Stepwise Changes to an Antibody Fv against Ribosomal Silencing Factor RsfS

The target is ribosomal silencing factor RsfS from a Flavobacteriales bacterium, and its sequence is: MKINKVLKTSEILSSIIIKGMQEVKAKEIVSLDLRNIEVSICDFFIVCHSTSNTHSSAIAESVIEETLLSFKEKPWQKEGLTNGDWILLDYGNVVVHIFQKEIRDYYKIEKLWGDANIEVIKETG
The starting antibody Fv, with each chain numbered sequentially from its own first residue, is: VH: EVQLQQSGPELVKPGASVKMSCKASGYTFTDEFIHWVKQKPGQGLEWIGYIYPDTGSTKYNEKFKGKATLTSDKSSSTAYMELSSLASEDSAVYYCARLGDGTGFGYWGQGTLVTVSA VL: NIMMTQSPSSLAVSAGEKVTMSCKSSQSLYIRGLFKYTLAWYQQKPGQSPKLLIYWASTRYSGVPDRFTGSGSGTDFTLTISSVQAEDLAVYYCHQNDGGSTFGGGTKLEIK

The two are predicted to dock like this:
């Protein structure tokens, strides 16, 4: 009974995060499901990139707003890595990565976690 | 069979400039950052900067701003470094390198020796 | 600007002996988005280019013998060679890479 509620929580939060990203046209949204990886550190990575620093900030704001409105959650921590070219929103079991494209290409986080179940989110235009 | 093939040694006079090359093969050139590293004879390694061939974007160690200029040519899969206003402290082996796994430099060129001599 | 300090600067041991060498950074090398330390170790034999041994502080690169072990966390890292062989004569460098790179000064290993 209560186990189902916990699993659904991470999945629901991920869907709300993706909606927030889509609202401001985040690029190449990818969900990495880490739950079946032996050395898993969280349930999901939700990854996208932006076209500018301003767009990165807008994506982060949209995600935070959507999760507050729809799920009553704030990120536990928000960090600007690599001088703000990489925004991390840590929700505990779900971690959000908003990159400048060049920084996404440098670190290749999907390759690092290549054993994850990867879902590419269709762009809405 | 990723390979980084560097241009041959250079003997140059103080005050001149030199441009060396790093030709990449065995992978898609525009997918990977090319880093440059200096090593003076008998000394350690010093990072100069990188170029991202896809965009032409560069990043420099502050020590090398104004000294080194990084460029690339997509059509020939070649990265270049130009050193300006050469002085004796610029005599070194210069390597190009690419990430292998993680953030480690898994692939290195053979090095280009630059000797600055009056 | 992260500073990397290696010690000792040189050492000499007999073949078969265990060797440890140290690398200390001026700040933590943990990148939270990667959940990894960006610390790498390189071997440079005389007259050769550097070769990657260890990345993410403790992961051996492909083809590296298991006698090479990286360990540590935060700002303190160690490279251990469990049974030194004659071909391990080299200078060993640590390296951080958070998009900008810094190398340590090196530890020269000689075989008696």
């Amino acid at each position: 009974m209560k186990i189902n509620k916990v699993l659904k929580t991470s999945e629901i939060l991920s869907s709300i995060i993706i909606k927030g990203m889509q609202e401001v046209k985040a690029k190449e949204i990818v969900s990495l499901d880490l739950r079946n990886i032996e050395v898993s550190i969280c349930d999901f990575f939700i990854v996208c990139h932006s076209t500018s620093n301003t767009h990165s900030s807008a994506i982060a704001e949209s995600v935070i707003e959507e999760t507050l409105l729809s799920f009553k959650e704030k990120p536990w921590q928000k960090e600007g890595l690599t001088n703000g070219d990489w925004i991390l929103l840590d929700y505990g079991n779900v971690v959000v990565h908003i990159f400048q494209k060049e920084i996404r290409d440098y670190y290749k986080i999907e390759k690092l976690w290549g054993d994850a179940n990867i879902e590419v989110i269709k762009e809405t235009g | 069979e990723v390979q980084l093939q560097q241009s041959g040694p250079e003997l140059v006079k103080p005050g001149a400039s030199v441009k060396m090359s790093c030709k990449a093969s065995g992978y898609t050139f525009t997918d990977e950052f090319i880093h440059w590293v200096k090593q003076k004879p008998g000394q350690g390694l010093e990072w100069i900067g990188y170029i991202y061939p896809d965009t032409g974007s560069t990043k420099y160690n502050e020590k090398f701003k104004g000294k080194a200029t990084l460029t690339s040519d997509k059509s020939s899969s070649t990265a270049y470094m130009e050193l300006s206003s050469l002085a004796s402290e610029d005599s070194a082996v210069y390597y190009c390198a690419r990430l292998g796994d993680g953030t480690g430099f898994g692939y290195w060129g053979q090095g280009t020796l630059v000797t600055v001599s009056a | 600007n992260i500073m990397m300090t290696q010690s000792p600067s040189s050492l000499a041991v007999s073949a078969g002996e265990k060797v440890t060498m140290s690398c200390k950074s001026s700040q933590s090398l943990y990148i939270r988005g990667l959940f990894k330390y960006t610390l790498a170790w390189y071997q440079q034999k005389p007259g050769q280019s550097p070769k990657l041994l260890i990345y993410w502080a403790s992961t051996r690169y492909s083809g590296v013998p298991d006698r090479f072990t990286g360990s540590g966390s935060g700002t303190d890292f160690t490279l251990t060679i469990s049974s030194v062989q004659a071909e391990d004569l080299a200078v060993y460098y640590c390296h951080q890479n958070d998009g900008g790179s810094t190398f340590g000064g090196g530890t020269k290993l000689e075989i008696k």
Every structure and every outcome below was computed; none was measured in an assay.

The first step made three changes to the baseline, meaning the best design so far, which here was the starting design: serine in place of heavy-chain Thr103, isoleucine in place of light-chain Arg32 and valine in place of light-chain Leu34. Bottom line on this trio: much poorer predicted binding, so the baseline stood. Thr103, in the third heavy-chain loop, had rested against the target's Tyr107. In the first light-chain loop, Arg32 had paired its positive charge with the target's Asp90 and lain against Leu88, while Leu34 had filled a greasy spot among Trp86, Tyr107 and Leu112. The model could not place the new binder reliably, so its contacts are unknown. Losing the positive charge facing Asp90 may have contributed, but the three changes cannot be separated.

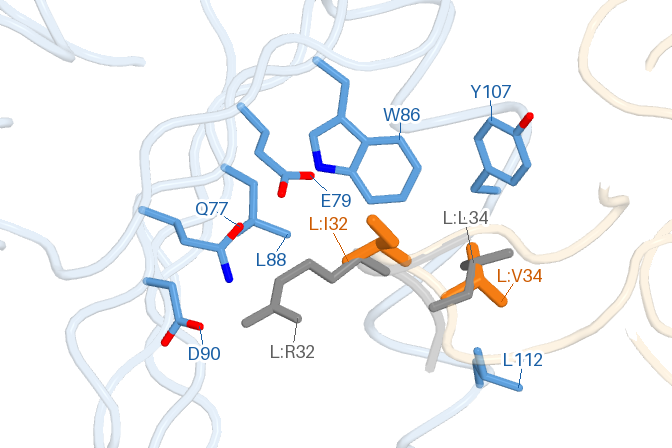
Close-up of isoleucine in place of light-chain Arg32 and valine in place of light-chain Leu34, near target residues Gln77, Glu79, Trp86, Leu88, Asp90, Tyr107 and Leu112. Each close-up shows one of several predicted models, with close polar atoms joined by dashes; the discussion ignores those that don't recur across predictions.

The second step made one change to the same baseline: glutamic acid in place of heavy-chain Asp54. This change in the binder was expected to leave affinity for the target about where it was, and it was not carried forward. Asp54, in the second heavy-chain loop, sat near the target's Asp105, a negative charge facing another negative charge. The longer glutamic acid made no lasting contact. Since both side chains carry the same charge, a small effect seems reasonable.

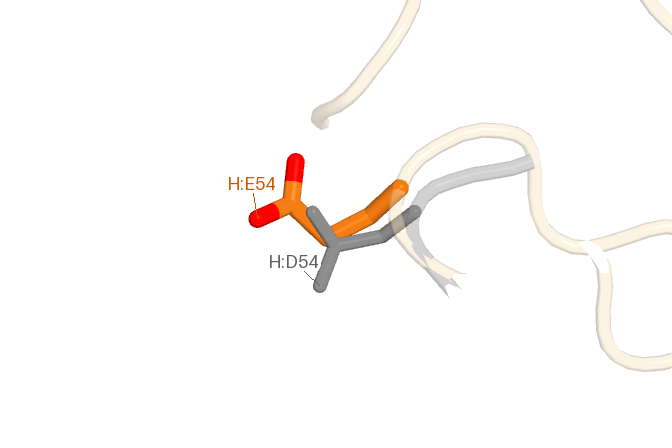
Close-up of glutamic acid in place of heavy-chain Asp54, with no target residue near enough to be drawn.

The third step combined four changes: tyrosine in place of heavy-chain Phe33, tryptophan in place of heavy-chain Tyr52, glycine in place of light-chain Leu34 and leucine in place of light-chain Phe35. With all four introduced into the binder, binding to the target was predicted to weaken greatly, and the baseline was kept. Phe33 had lain against the target's Glu102, Asp105 and Tyr106. Tyr52 had touched Glu102 and Asp105 and hydrogen-bonded to Asp105. Leu34 had covered Trp86, Tyr107 and Leu112, and Phe35 had covered Ile41 and Phe45. No trustworthy placement emerged for the variant. Glycine has no side chain with which to replace leucine's greasy contacts, which probably did not help, though the blame cannot be divided.

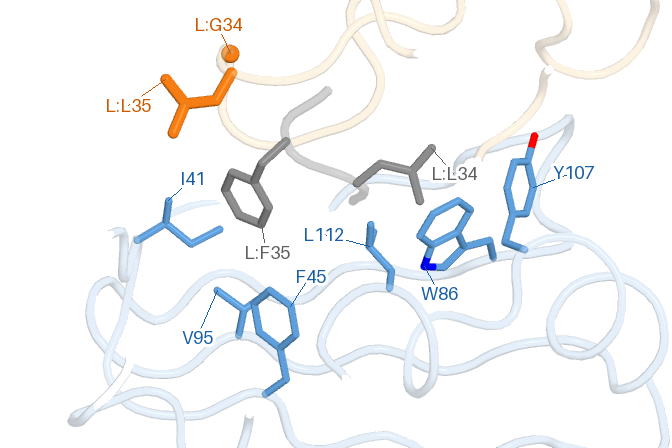
Close-up of leucine in place of light-chain Phe35 and glycine in place of light-chain Leu34, laid onto the earlier design's pose near target residues Ile41, Phe45, Trp86, Val95, Tyr107 and Leu112.

The fourth step changed one residue in the third light-chain loop: isoleucine in place of Gly99. Introducing it was predicted to leave binding to the target essentially intact, and the baseline did not move. Gly99 had only grazed the target's Tyr106 and Tyr107. Isoleucine lay firmly against both and against Ile103, a natural match of greasy surfaces. Next to it, light-chain Asp98 exchanged a hydrogen bond from its backbone to Tyr107 for one from its side chain. The added contact did not show up as a predicted gain, and the contacts do not say why.

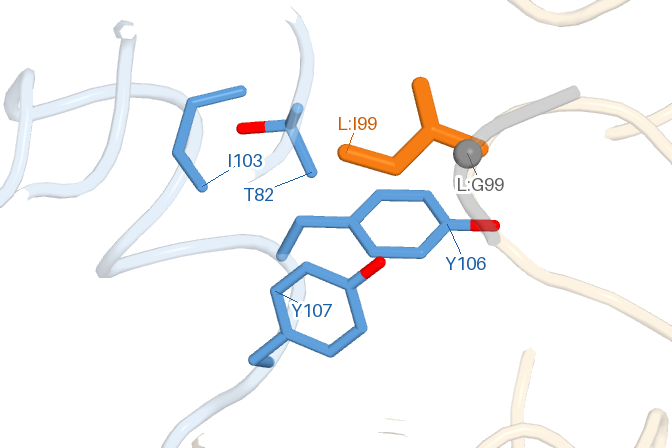
Close-up of isoleucine in place of light-chain Gly99, near target residues Thr82, Ile103, Tyr106 and Tyr107.

The fifth step tried lysine in place of the same light-chain Gly99. Bottom line on the lysine: poorer predicted binding, and the baseline stayed. Where glycine had brushed Tyr106 and Tyr107, lysine held no lasting contact with the target, and the backbone hydrogen bond from light-chain Asp98 to Tyr107 disappeared. A plausible reading is that a long, charged side chain suits these two aromatic residues less well than a greasy one.

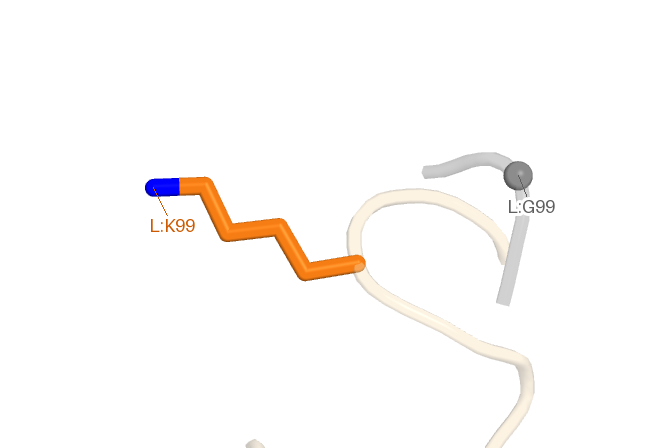
Close-up of lysine in place of light-chain Gly99, with the old binder laid onto the new pose and no target residue near enough to be drawn.

The sixth step made four changes at once: valine in place of heavy-chain Tyr50, glycine in place of heavy-chain Ser57, tyrosine in place of light-chain Leu34 and glycine in place of light-chain Asn97. Together in the binder, they were expected to lower affinity for the target sharply, so none was kept. Tyr50 had rested on the target's Tyr106, Ser57 had hydrogen-bonded to Glu102, and Asn97 had hydrogen-bonded to Tyr106. Leu34 had held its greasy place against Trp86, Tyr107 and Leu112. The new arrangement could not be modelled with confidence. Both glycines removed side chains that had made hydrogen bonds, a likely cost, but the step does not isolate it.

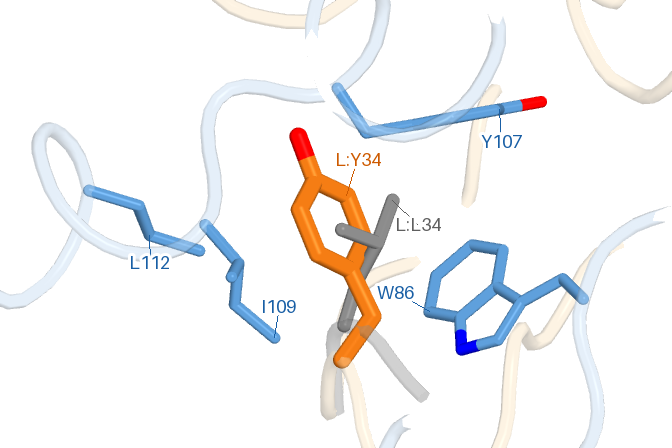
Close-up of tyrosine in place of light-chain Leu34, near target residues Trp86, Tyr107, Ile109 and Leu112.

The seventh step also made four changes: glycine in place of heavy-chain Phe33, phenylalanine in place of heavy-chain Tyr52, arginine in place of heavy-chain Ser57 and methionine in place of light-chain Leu34. With this set introduced into the binder, binding to the target was predicted to weaken by a large margin, and the baseline remained. Phe33 had contacted Glu102, Asp105 and Tyr106 on the target; glycine offers no side chain to do so. Phenylalanine cannot make the side-chain hydrogen bond that Tyr52 had made to Asp105. Those two losses may explain part of the result, but the binder's position was uncertain and the changes came together.

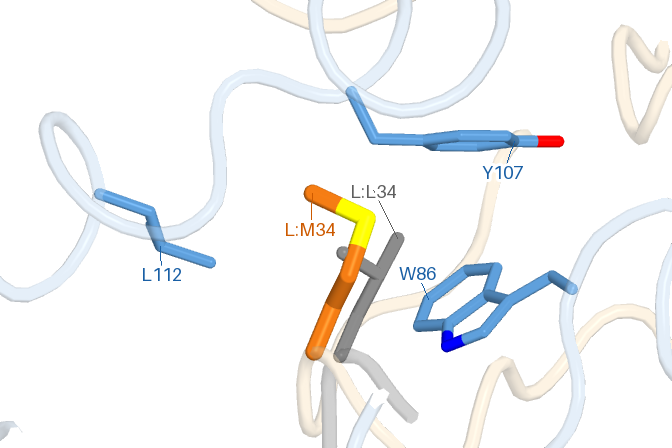
Close-up of methionine in place of light-chain Leu34, near target residues Trp86, Tyr107 and Leu112.

The eighth step joined three changes: asparagine in place of heavy-chain Tyr50, leucine in place of heavy-chain Thr55 and serine in place of light-chain Gly99. Introducing the three was predicted to lower binding to the target heavily, and the baseline was left alone. Tyr50 had been in firm contact with the target's Tyr106, while Thr55 had only skimmed Glu102 and Gly99 had only skimmed Tyr106 and Tyr107. Asparagine is smaller and not aromatic, so it may have been a poor stand-in for Tyr50. With no dependable pose, that remains a guess.

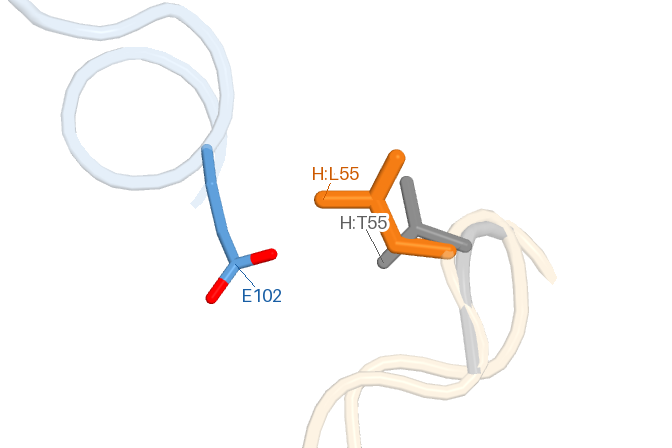
Close-up of leucine in place of heavy-chain Thr55, laid onto the earlier design's pose near target residue Glu102.

The ninth step made a single change in the third light-chain loop: methionine in place of Asn97. Bottom line on the methionine: far poorer predicted binding, and the baseline held. Asn97 had hydrogen-bonded to the target's Tyr106. Methionine is greasy and a poor substitute for asparagine in such a bond, which probably mattered. Because nothing else changed, the predicted loss belongs to this position, although the variant's own contacts could not be read reliably.

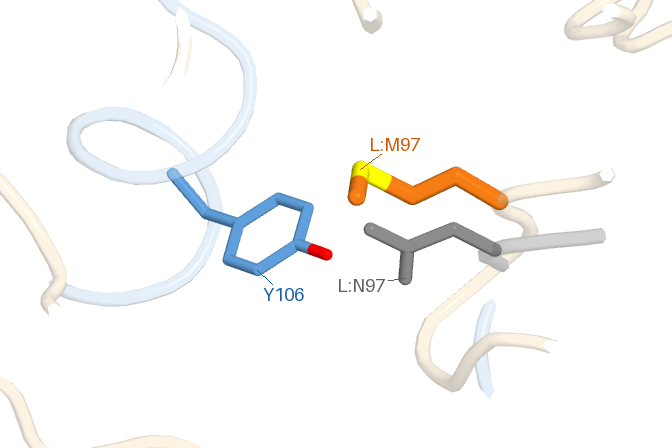
Close-up of methionine in place of light-chain Asn97, near target residue Tyr106.

The tenth step put histidine in place of heavy-chain Tyr50, alone. This change in the binder was expected to lower affinity for the target, and it was dropped. Tyrosine had lain against the target's Tyr106; histidine only grazed it. Histidine's ring is smaller and more polar, which likely gave less contact with this aromatic neighbor.

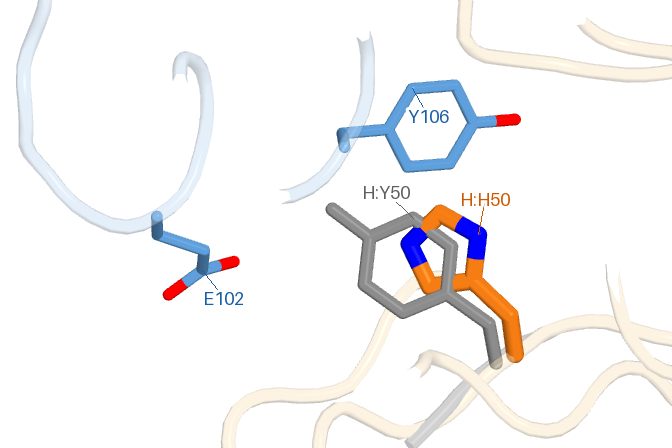
Close-up of histidine in place of heavy-chain Tyr50, near target residues Glu102 and Tyr106.

The eleventh step put tryptophan in place of heavy-chain Phe33, again alone. With tryptophan introduced into the binder, binding to the target was predicted to weaken greatly, so phenylalanine stayed in the baseline. Phe33 had contacted the target's Glu102, Asp105 and Tyr106. Tryptophan is also aromatic but larger, and it may have been too bulky here. The model gave no reliable placement to confirm that.

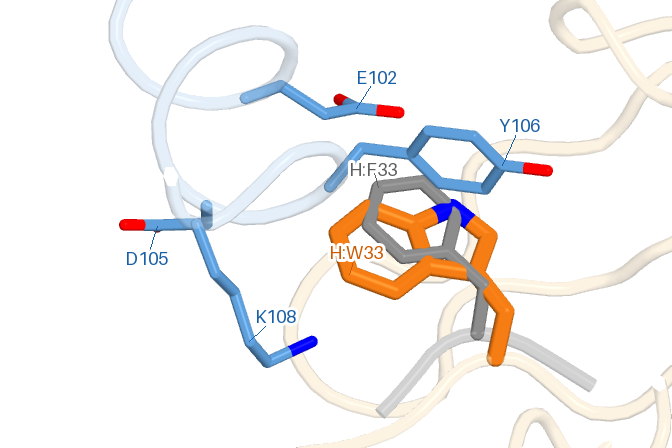
Close-up of tryptophan in place of heavy-chain Phe33, near target residues Glu102, Asp105, Tyr106 and Lys108.

The twelfth step combined glycine in place of heavy-chain Asp31, tyrosine in place of light-chain Phe35 and isoleucine in place of light-chain Gly99. Introducing the three was predicted to raise binding to the target, and all of them were carried into a new baseline. Residue 31 kept its hydrogen bond to the target's Lys108, which comes from the backbone and so survived the loss of the side chain. Tyr35 kept Phe35's contacts with Ile41 and Phe45, and Ile99 again lay against Ile103, Tyr106 and Tyr107. Light-chain Arg32 also gained contact with Gln77. The isoleucine alone had been predicted neutral, so the gain probably needed at least one of the other changes; which one is unresolved.

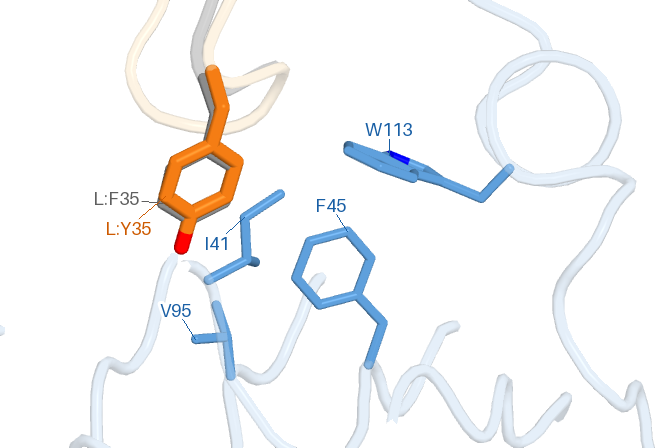
Close-up of tyrosine in place of light-chain Phe35, near target residues Ile41, Phe45, Val95 and Trp113.

The thirteenth step made four changes to the new baseline: valine in place of heavy-chain Tyr50, phenylalanine in place of light-chain Leu34, phenylalanine in place of light-chain Asn97 and glutamic acid in place of light-chain Asp98. Bottom line on the set: much poorer predicted binding, with the baseline unchanged. Phe34 actually touched more of the target, reaching Trp86, His97, Phe99, Tyr107, Ile109 and Leu112. Elsewhere, Val50 lost its hold on Tyr106, Glu98 only skimmed Tyr106 and Tyr107 where Asp98 had hydrogen-bonded to Tyr107, and heavy-chain Thr103 let go of Tyr107. Residue 97 still bonded to Tyr106, but through its backbone. The losses around the two tyrosines may have outweighed the larger greasy contact.

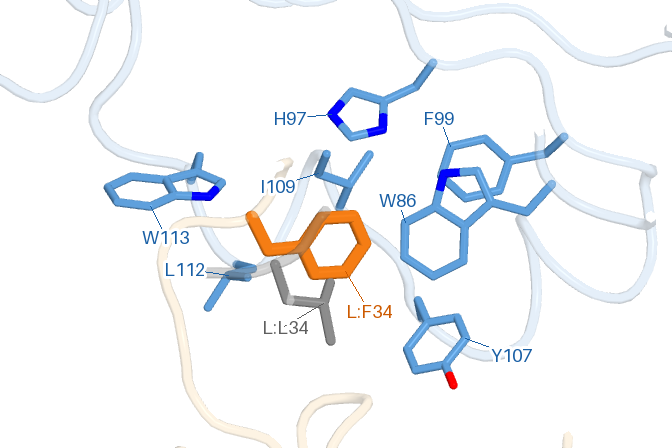
Close-up of phenylalanine in place of light-chain Leu34, near target residues Trp86, His97, Phe99, Tyr107, Ile109, Leu112 and Trp113.

The fourteenth step made one change: alanine in place of light-chain Gly100. The alanine in the binder was expected to raise affinity for the target, and it joined the baseline. Neither glycine nor alanine held lasting contact with the target. Heavy-chain Tyr50 even lost its contact with Tyr106, and light-chain Ile99 lost Ile103. The contacts therefore do not explain the predicted gain.

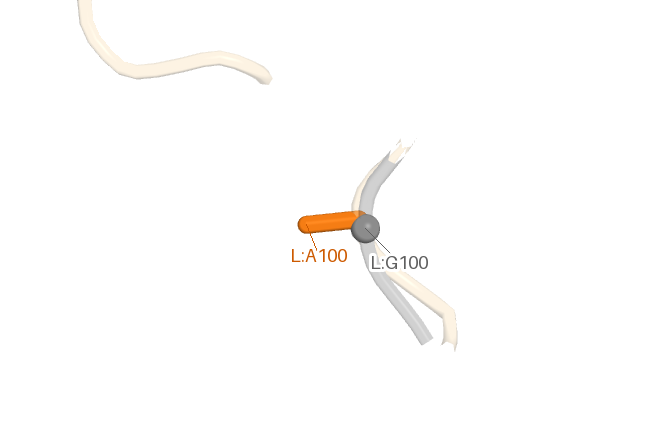
Close-up of alanine in place of light-chain Gly100, with no target residue near enough to be drawn.

The fifteenth step made four changes: tyrosine in place of heavy-chain Thr103, phenylalanine in place of light-chain Tyr35, asparagine in place of light-chain Asp98 and glycine in place of light-chain Ile99. With the four introduced into the binder, binding to the target was predicted to weaken, and the baseline was retained. Tyr103 kept contact with the target's Tyr107 and added a hydrogen bond to its backbone. Phe35 exchanged contact with Trp113 for contact with Val95, and Gly99 gave up isoleucine's greasy contact with Tyr106 and Tyr107. Away from the changes, heavy-chain Glu32 lost its salt bridge to Lys108. Losing that pairing of opposite charges could account for part of the drop.

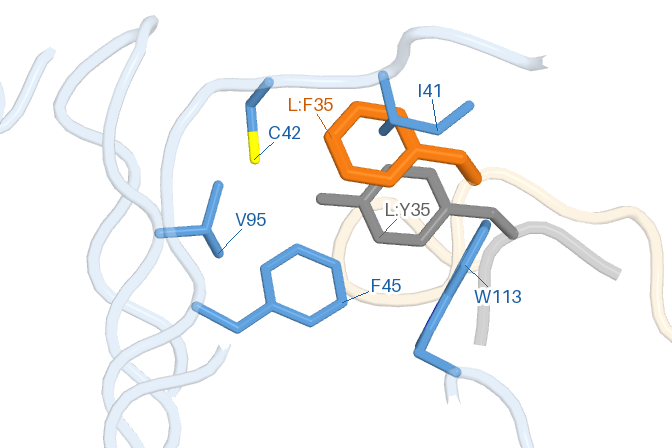
Close-up of phenylalanine in place of light-chain Tyr35, near target residues Ile41, Cys42, Phe45, Val95 and Trp113.

The sixteenth step made four changes within the first light-chain loop: phenylalanine in place of Ile31, aspartic acid in place of Arg32, methionine in place of Tyr35 and serine in place of Lys36. Introducing them was predicted to lower binding to the target by a wide margin, and the baseline stayed put. Arg32 had formed salt bridges with the target's Glu79 and Asp90; Asp32 instead set a negative charge beside Glu79. That reversal is a likely contributor. Phe31 kept Trp86 and added Leu81, and Met35 kept the contacts of Tyr35, so neither shows an obvious fault.

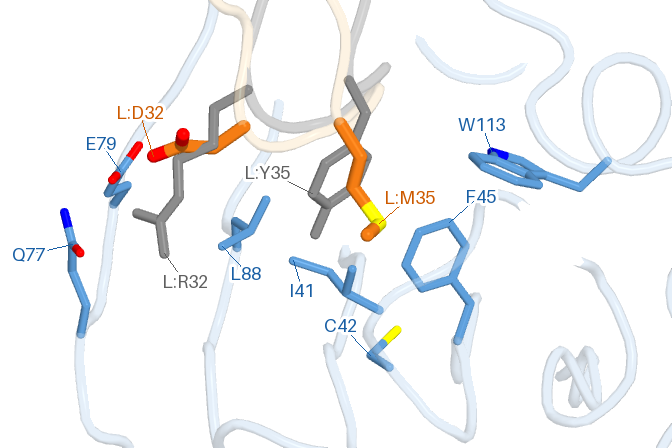
Close-up of aspartic acid in place of light-chain Arg32 and methionine in place of light-chain Tyr35, near target residues Ile41, Cys42, Phe45, Gln77, Glu79, Leu88 and Trp113.

The seventeenth step combined glycine in place of heavy-chain Asp101, alanine in place of heavy-chain Gly104, lysine in place of light-chain Arg32 and alanine in place of light-chain Thr38. Bottom line on the four: improved predicted binding, and all entered the baseline. Lys32 kept the hydrogen bond to the target's Gln77 and the salt bridge to Glu79, but gave up Asp90 and Leu88. The other three positions had no lasting contact before or after. Heavy-chain His35 gained a hydrogen bond to Tyr106, while light-chain Asn97 lost its own. Lysine preserved the positive charge that Glu79 favors, but the source of the gain cannot be assigned.

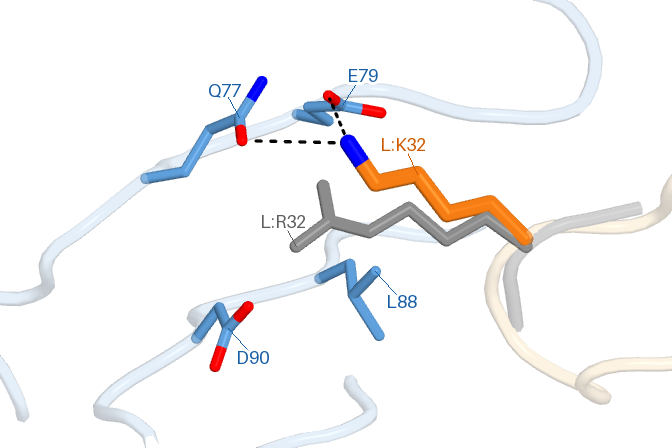
Close-up of lysine in place of light-chain Arg32, near target residues Gln77, Glu79, Leu88 and Asp90.

That last baseline is the best design overall, with predicted binding far better than the start: VH: EVQLQQSGPELVKPGASVKMSCKASGYTFTGEFIHWVKQKPGQGLEWIGYIYPDTGSTKYNEKFKGKATLTSDKSSSTAYMELSSLASEDSAVYYCARLGGGTAFGYWGQGTLVTVSA VL: NIMMTQSPSSLAVSAGEKVTMSCKSSQSLYIKGLYKYALAWYQQKPGQSPKLLIYWASTRYSGVPDRFTGSGSGTDFTLTISSVQAEDLAVYYCHQNDIASTFGGGTKLEIK

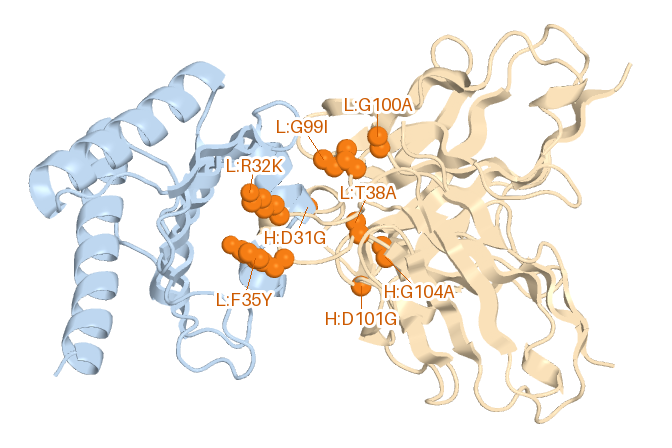
The whole final complex, with the target in pale blue, the binder in pale orange and the side chains that differ from the start as orange spheres.

What the predictions favor against this target is a binder that keeps aromatic side chains on the heavy chain around Glu102, Asp105 and Tyr106. Phenylalanine at heavy-chain 33 is best supported, since tryptophan alone was predicted far worse. Tyrosine at 50 is favored over histidine. Tyrosine at 52 and serine at 57 supply hydrogen bonds, though their replacements were only tried in groups. Asp54 appears tolerant of glutamic acid.

On the light chain, the predictions favor leucine at 34, in the greasy pocket of Trp86, Tyr107, Ile109 and Leu112; every replacement there came in a group that did much worse. Position 32 wants a positive charge near Glu79, and a negative one is best avoided. An aromatic residue at 35 suits Ile41 and Phe45, with tyrosine present in the best designs. Asparagine at 97 is favored over methionine, even though its hydrogen bond is absent from the final model. At 99, isoleucine is acceptable and lysine is not favored. Alanine at 100 is predicted to help without touching the target, a reminder that contacts alone do not settle every choice.